Designing a nanobody against a fly acylphosphatase-like protein

The target is an acylphosphatase-like domain-containing protein from Drosophilinae.

Target sequence: MSQELVPYPEPEKIFLIAYEMRVPEGSSAGSLLPLVTLKAEQLKVRGYITQTHCGRKVGGELEGSEVDLNQMVEWLMEKARPKVDDGSSNQKMAEVRFSPRKVQSGAKYDDFFYC

Starting nanobody, numbered sequentially along the chain: ELQLVESGGGLVQAGGSLTVSCAASGFTVSENAMGWSRQAPGKERELVAAIDSDGDTEYADTVKGRFTISRDNAKNTLYLQMNSLKPEDTAMYYCAKFSVGRGRPYDYWGQGTQVTVSG

Structure prediction before any mutation:
């Protein structure tokens, strides 16, 4: 009788998503770069963040396991949420958009960096 | 002229505490994203803590729960309170001002202050 003594889990799949955040007027894209970088490193998410549109947006790519990316996406959505709690503001609210997730055959990035 | 001057480093026993400071001139600390990086001999510089203009903070996993970044607006000074220090925390600690212009980062750093943790 031949059986495996200890079943091993399948290797975690690696996913890649692209993202873009609009920064509300009065905020600086520069404030997001170090905070996003530190959070990605905590969550074991690889990729990058960069400034686009003359500082009005930031964006890049996120790479990692499904669980880690879910946590990173939720954090980014909360970070992009405006801190003002009234409904009368005429200022555009911060938004973040994500591409569909794509399965990777191997890691594209070995760390998370800003550029 | 923008300047960042770190101080408060020194020799400390493992398990001890130390606070390093960064006096800034030429800009207002509370209006900018600020942080601390460190570099141990033979290793790459590592961002360990950051605070944005809204006061939101984040930490590297290796220091979270032990280090606290803060600022004093009246003194235009950034702090890093380091508790439960380990020999692995031995490094040159650099104060940073994070800026972005024209699609790329423009980070400013001080000269650093040495922290040495002996076991």
């Amino acid at each position: 009788m031949s059986q495996e003594l200890v079943p091993y889990p399948e290797p975690e799949k690696i996913f890649l998503i692209a993202y873009e955040m609009r920064v509300p007027e009065g905020s600086s894209a520069g404030s997001l770069l170090p905070l996003v970088t530190l959070k990605a490193e905590q969550l074991k998410v690889r990729g990058y963040i960069t400034q686009t549109h003359c500082g009005r947006k930031v964006g890049g790519e996120l790479e990692g396991s499904e669980v880690d990316l879910n946590q990173m996406v939720e954090w980014l959505m909360e970070k992009a949420r405006p801190k003002v709690d009234d409904g009368s503001s005429n200022q555009k609210m911060a938004e973040v958009r994500f591409s569909p997730r794509k399965v990777q055959s191997g890691a594209k990035y070995d760390d998370f960096f800003y550029c | 002229e923008l300047q960042l001057v770190e101080s408060g480093g020194g020799l400390v026993q493992a398990g001890g505490s130390l606070t390093v400071s960064c006096a800034a001139s030429g800009f207002t600390v509370s209006e900018n994203a600020m942080g601390w990086s460190r570099q141990a001999p033979g290793k790459e510089r590592e961002l360990v803590a950051a605070i944005d203009s809204d006061g939101d903070t984040e930490y590297a996993d290796t220091v979270k729960g032990r280090f606290t970044i803060s600022r004093d607006n009246a003194k235009n000074t950034l702090y890093l309170q380091m508790n439960s220090l380990k020999p692995e925390d031995t490094a040159m600690y650099y104060c940073a001002k994070f800026s972005v212009g024209r699609g790329r980062p423009y980070d400013y750093w001080g000269q650093g202050t040495q922290v040495t943790v002996s076991g």

All structures and binding effects described here come from computation, not measurement.

1. What happens with S to G at position 99 and Y to A at position 106, both in the binder's CDR3 loop? The calculation favors this variant, and it becomes the working design. Neither old residue has a steady contact with the target. Afterward, G99 only grazes target G30 and A106 still has no partner, so the contacts do not explain the gain.

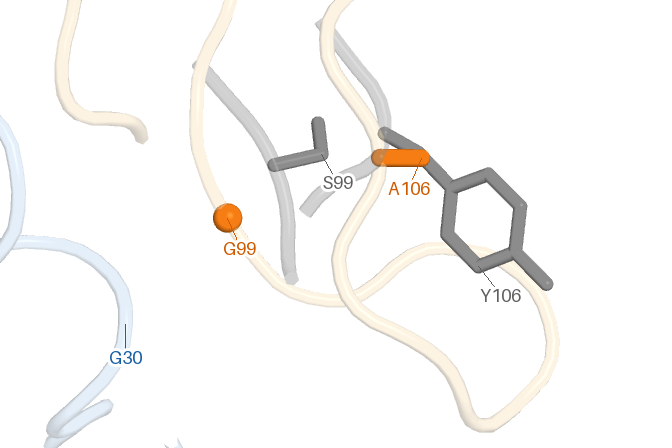
S to G at position 99 and Y to A at position 106 with target G30, showing old side chains in gray, new ones in orange and target residues in blue. Dashes in these pictures mark polar contacts in a single prediction; a bond that most other predictions lack is treated as absent in the text.

2. How does CDR3 respond to V to R at position 100 and P to E at position 105? The pair is predicted to be harmless but no help, so the working design stays. V100 rests against target Q51, whereas R100 only brushes Q51 and S28. E105 keeps proline's contact with target C115, hydrogen bonds to its backbone and adds packing against Y114. However, binder D107 loses its hydrogen bond to target Y114, so gains and losses may cancel.

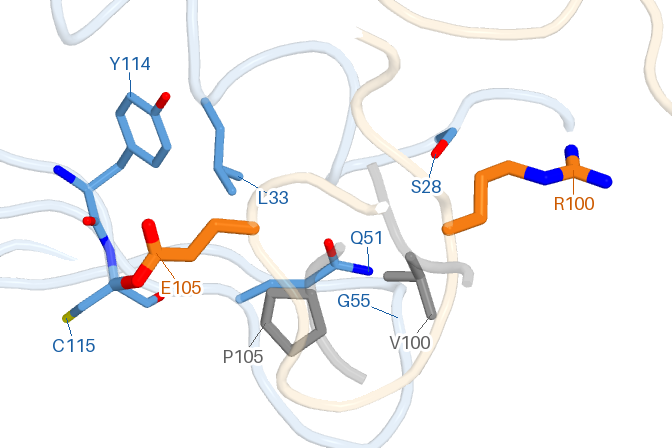
V to R at position 100 and P to E at position 105, with target S28, Q51, Y114 and C115.

3. What about D to E at position 56 and E to W at position 58, in CDR2? This variant ranks far lower and is dropped. In the working design, D56 forms salt bridges with target K79 and K83, while E58 lies against target L35 and L38, pairs with K39 and hydrogen bonds to Q42. The variant cannot be placed reliably, so its contacts are unknown and neither substitution can be blamed alone.

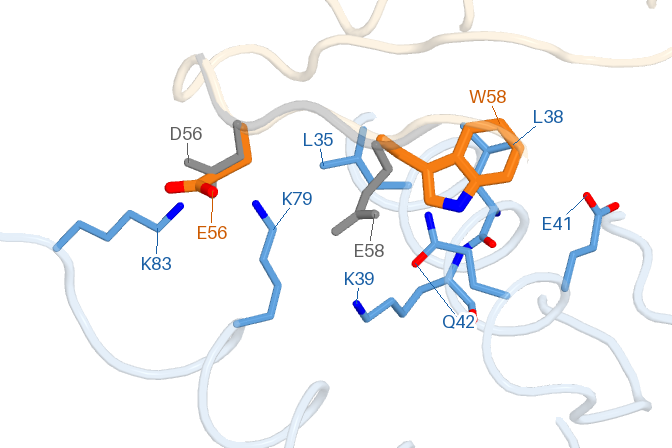
D to E at position 56 and E to W at position 58, laid onto the earlier pose with target L35, L38, K39, Q42, K79 and K83.

4. What comes of I to W at position 51, in CDR2, with D to F at position 107, in CDR3? The calculation strongly disfavors the pair, which is set aside. I51 only skims target L35, while D107 packs against target Y114 and hydrogen bonds to it. Phenylalanine's side chain cannot make that bond, but with no dependable model of the complex, the cause stays open.

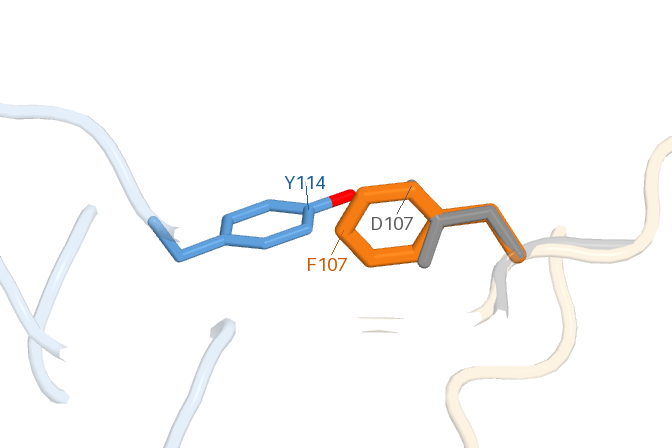
D to F at position 107, overlaid on the earlier pose beside target Y114.

5. How do D to S at position 56 and Y to D at position 59 fare in CDR2? By the model, this variant is much less likely to bind, and it is not kept. S56 offers a hydrogen bond to target K79 in place of salt bridges to K79 and K83. D59 loses tyrosine's backbone hydrogen bond to target Q42 and just grazes L38. Binder E58 also loses its bond to Q42. A new salt bridge from binder D54 to target K79 apparently cannot compensate.

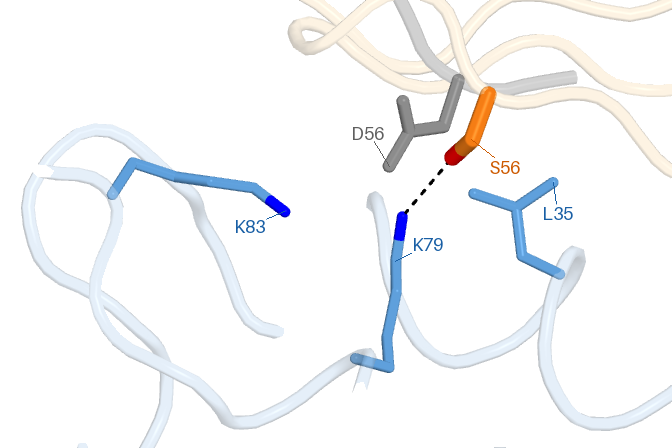
D to S at position 56, with target L35, K79 and K83.

6. What follows from E to D at position 58 and G to P at position 99? The pair is predicted to be very harmful and is discarded. No trustworthy pose emerges. The shorter aspartate may fall short of target K39 and Q42, which E58 reaches, or proline may constrain CDR3 where glycine sits near target G30.

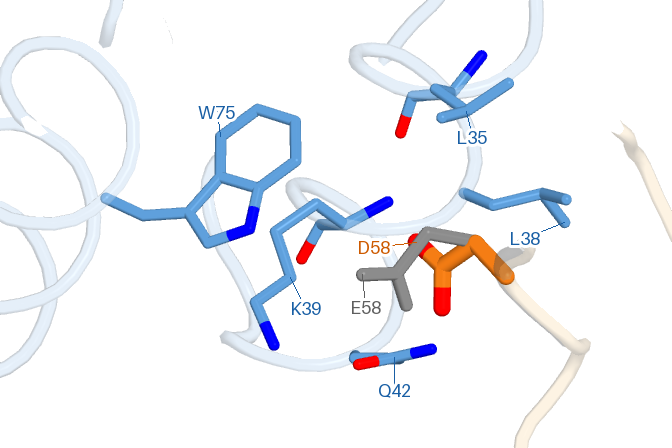
E to D at position 58, laid onto the earlier pose with target L35, L38, K39, Q42 and W75.

7. What is the effect of A to M at position 33, in CDR1, with D to W at position 52, in CDR2? The variant ranks far below the working design, which stays. A33 sits against target S31, and D52 packs against target L35 while forming a salt bridge with K79. The new binding geometry is uncertain, but crowding by the larger side chains and loss of the negative charge are both plausible costs.

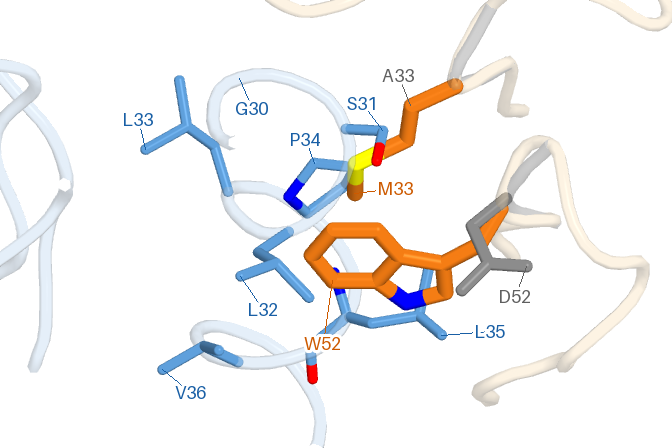
A to M at position 33 and D to W at position 52, overlaid on the earlier pose with target S31, P34 and L35.

8. And D to V at position 52 with D to I at position 107? This variant is strongly disfavored by the calculation and left behind. Hydrocarbon side chains can reproduce neither D52's salt bridge to target K79 nor D107's hydrogen bond to target Y114. Either loss could matter, though the model finds no convincing placement to check this against.

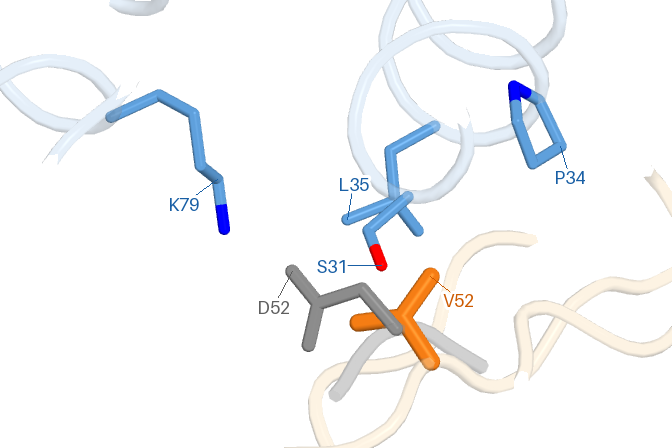
D to V at position 52, with target S31, P34, L35 and K79.

9. Where do I to F at position 51 and G to Y at position 99 lead? The model makes binding far less likely, so neither carries forward. The original residues make only glancing contact, I51 with target L35 and G99 with target G30. Aromatic rings might distort the binder's own loops, but the pose is too uncertain for contacts to explain the result.

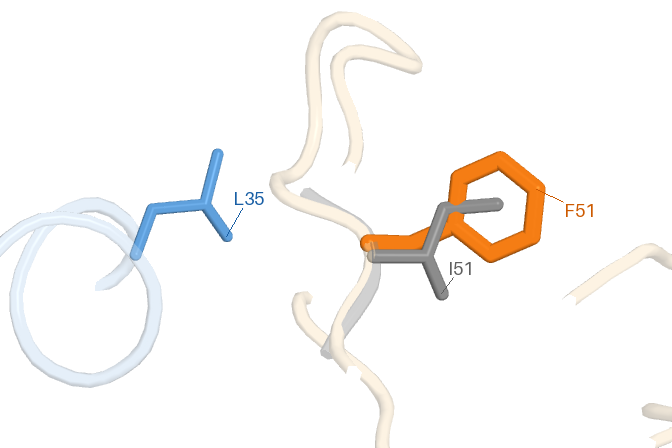
I to F at position 51, with target L35.

10. What do D to W at position 56 and F to V at position 98, in CDR3, do together? They are predicted to be very harmful, and the working design stands. W56 lies against target E78 and K79 but gives up aspartate's salt bridges to K79 and K83. V98 still touches target P34, as F98 does. Packing seems a poor replacement for charge beside these lysines, although the smaller residue at 98 may contribute.

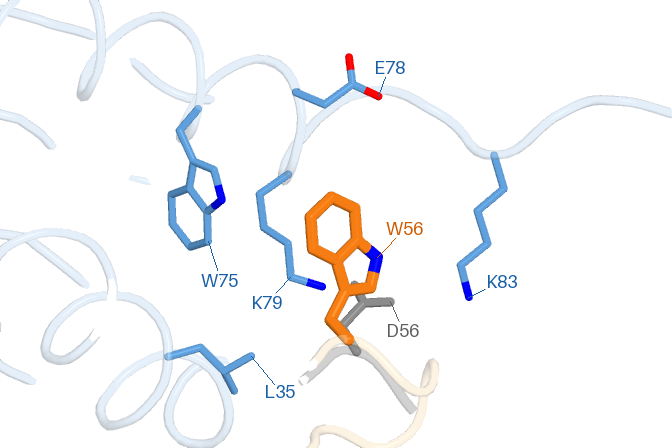
D to W at position 56, with target E78, K79 and K83.

11. How does the design fare with V to E at position 100 and G to R at position 101? It ranks higher, and this variant becomes the working design. E100 trades valine's packing against target Q51 for a light touch on S28. R101 grazes target Q51, where glycine has no steady contact. Binder G99 gains a backbone hydrogen bond to target S28, while binder D107 loses its bond to target Y114. The benefit may come from CDR3 settling differently, since the new side chains hardly engage.

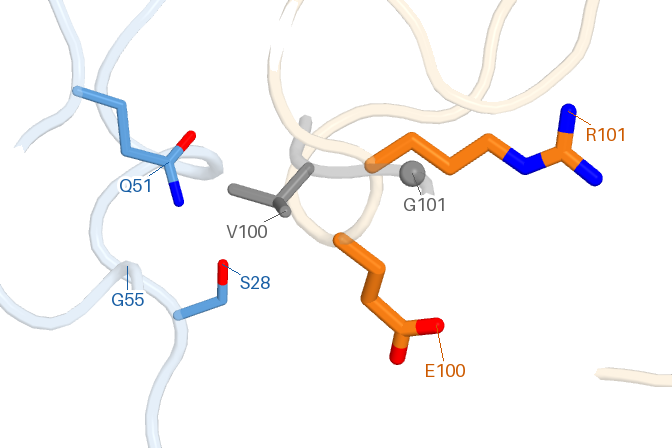
V to E at position 100 and G to R at position 101, with target S28, Q51 and G55.

12. What if G to S at position 99 accompanies R to S at position 102? The calculation disfavors this variant, and it is not adopted. The backbone hydrogen bond from binder position 99 moves from target S28 to Q51, and binder E100 gains one to Q51 too. S102, however, loses arginine's packing against that residue. The cost may lie in this lost packing or in giving up glycine's flexibility.

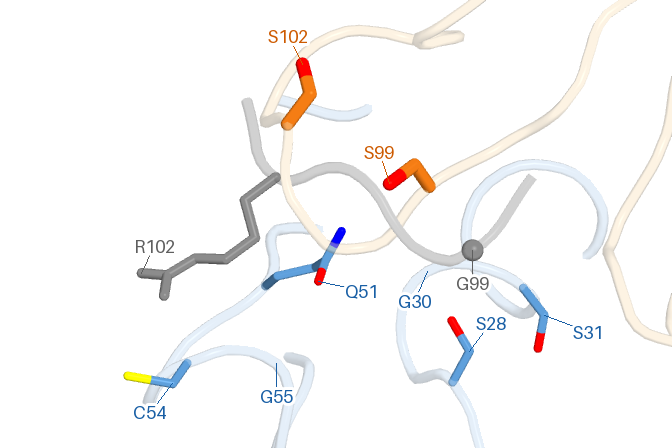
G to S at position 99 and R to S at position 102, with target S28, G30 and Q51.

13. What results from V to I at position 29, in CDR1, and E to W at position 58? The pair is predicted to be helpful and joins the working design. Position 29 has no steady target contact before or after. W58 gives up glutamate's salt bridge to target K39 and its contact with W75, but lies along target L35, L38, K39 and Q42, still hydrogen bonding to Q42. A broad ring with a hydrogen bond donor plausibly suits this partly hydrophobic helical surface. The pose also shifts: binder S53 gains hydrogen bonds to target S28 and S31, binder D54 meets target L32, and binder L47 and A50 leave target P34. Variant 3 has the same tryptophan, so its poor showing may reflect E56 or its different CDR3.

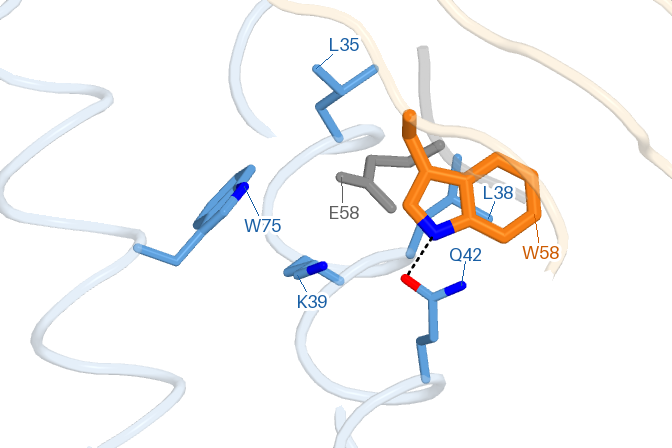
E to W at position 58, with target L35, L38, K39, Q42 and W75.

14. How about A to L at position 33 with D to N at position 52? This variant ranks far lower and is dropped. A33 now nestles against target S31 and P34, where leucine may not fit. Asparagine resembles D52 in shape but lacks the charge for its salt bridge to target K79. Without a reliable pose, both explanations remain inferences.

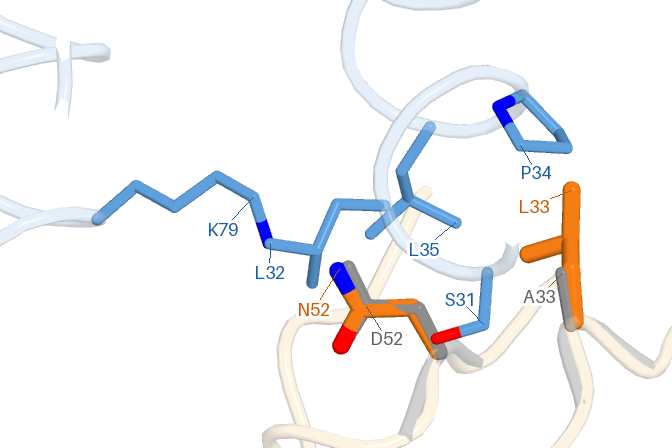
A to L at position 33 and D to N at position 52, laid onto the earlier pose with target S31, P34, L35 and K79.

15. What changes with S to T at position 53 and F to L at position 98? Binding is less likely, by the model, so the working design stays. T53 keeps serine's hydrogen bond to target S31 but bonds to S27 instead of the S28 backbone. L98 reaches target P34 without phenylalanine's additional contact with L38, and binder D54 loses touch with target L32. Thinner packing may account for the decline.

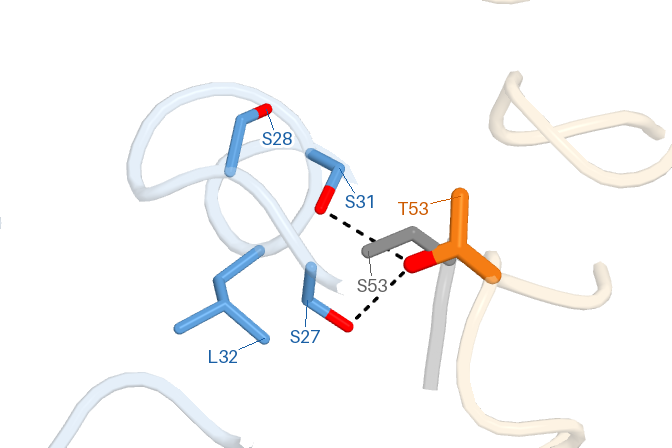
S to T at position 53, with target S27, S28, S31 and L32.

16. How does CDR2 take D to G at position 52 and D to E at position 54? The calculation strongly disfavors the pair, and it is discarded. Both aspartates form salt bridges with target K79, with D52 also against target L35 and D54 against target L32 and K83. Removing one acid and lengthening the other may disrupt this arrangement, though the variant's placement is unresolved.

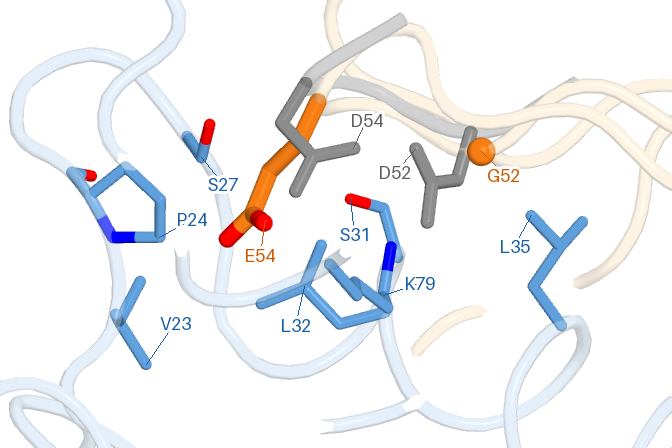
D to G at position 52 and D to E at position 54, overlaid on the earlier pose with target L32, L35 and K79.

17. What happens with G to S at position 99 and R to G at position 101? Restoring these starting residues is predicted to be very harmful, and neither is kept. In the working design, G99 makes a backbone hydrogen bond to target Y114, which R101 only brushes. The variant has no dependable pose. Moving a glycine from one loop position to another may change the shapes CDR3 prefers.

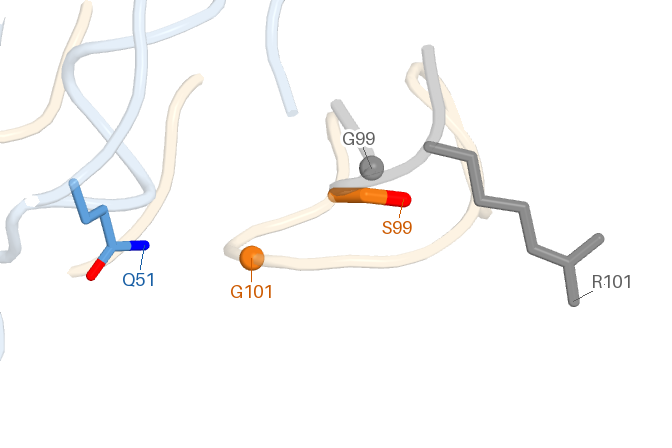
G to S at position 99 and R to G at position 101, laid onto the earlier pose with target Q51.

The best design overall is variant 13, which carries I29, W58, G99, E100, R101 and A106. It ranks far higher than the starting nanobody, although confidence in its predicted interface is only moderate.

Final sequence: ELQLVESGGGLVQAGGSLTVSCAASGFTISENAMGWSRQAPGKERELVAAIDSDGDTWYADTVKGRFTISRDNAKNTLYLQMNSLKPEDTAMYYCAKFGERRGRPADYWGQGTQVTVSG

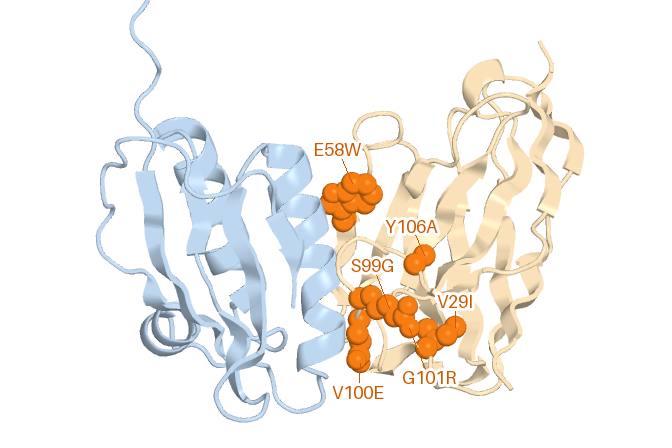
The whole final complex, with the target pale blue, the binder pale orange and side chains that differ from the start as orange spheres.

The predictions favor a binder with an acidic CDR2, where D52, D54 and D56 gather around target K79, and D56 also pairs with K83. Alongside these charges, they favor aromatic packing on the target's helical surface: binder W58 over target L35, L38, K39 and Q42, and binder F98 against target P34 and L38. Small residues fill out the site, with binder A33 against target S31 and P34, and binder S53 hydrogen bonding to target S28 and S31. Binder W58, Y59 and D61 all hydrogen bond to target Q42. In CDR3, G99 bonds through its backbone to target Y114, while R102 pairs with target D111 and lies against F113 and Y114.

The predictions argue against replacing the aspartates at binder positions 52 and 56, enlarging A33 or I51, shrinking F98, or giving up G99. Every variant that does so ranks lower, but the substitutions all come in pairs, so the lesson for any single position remains an inference.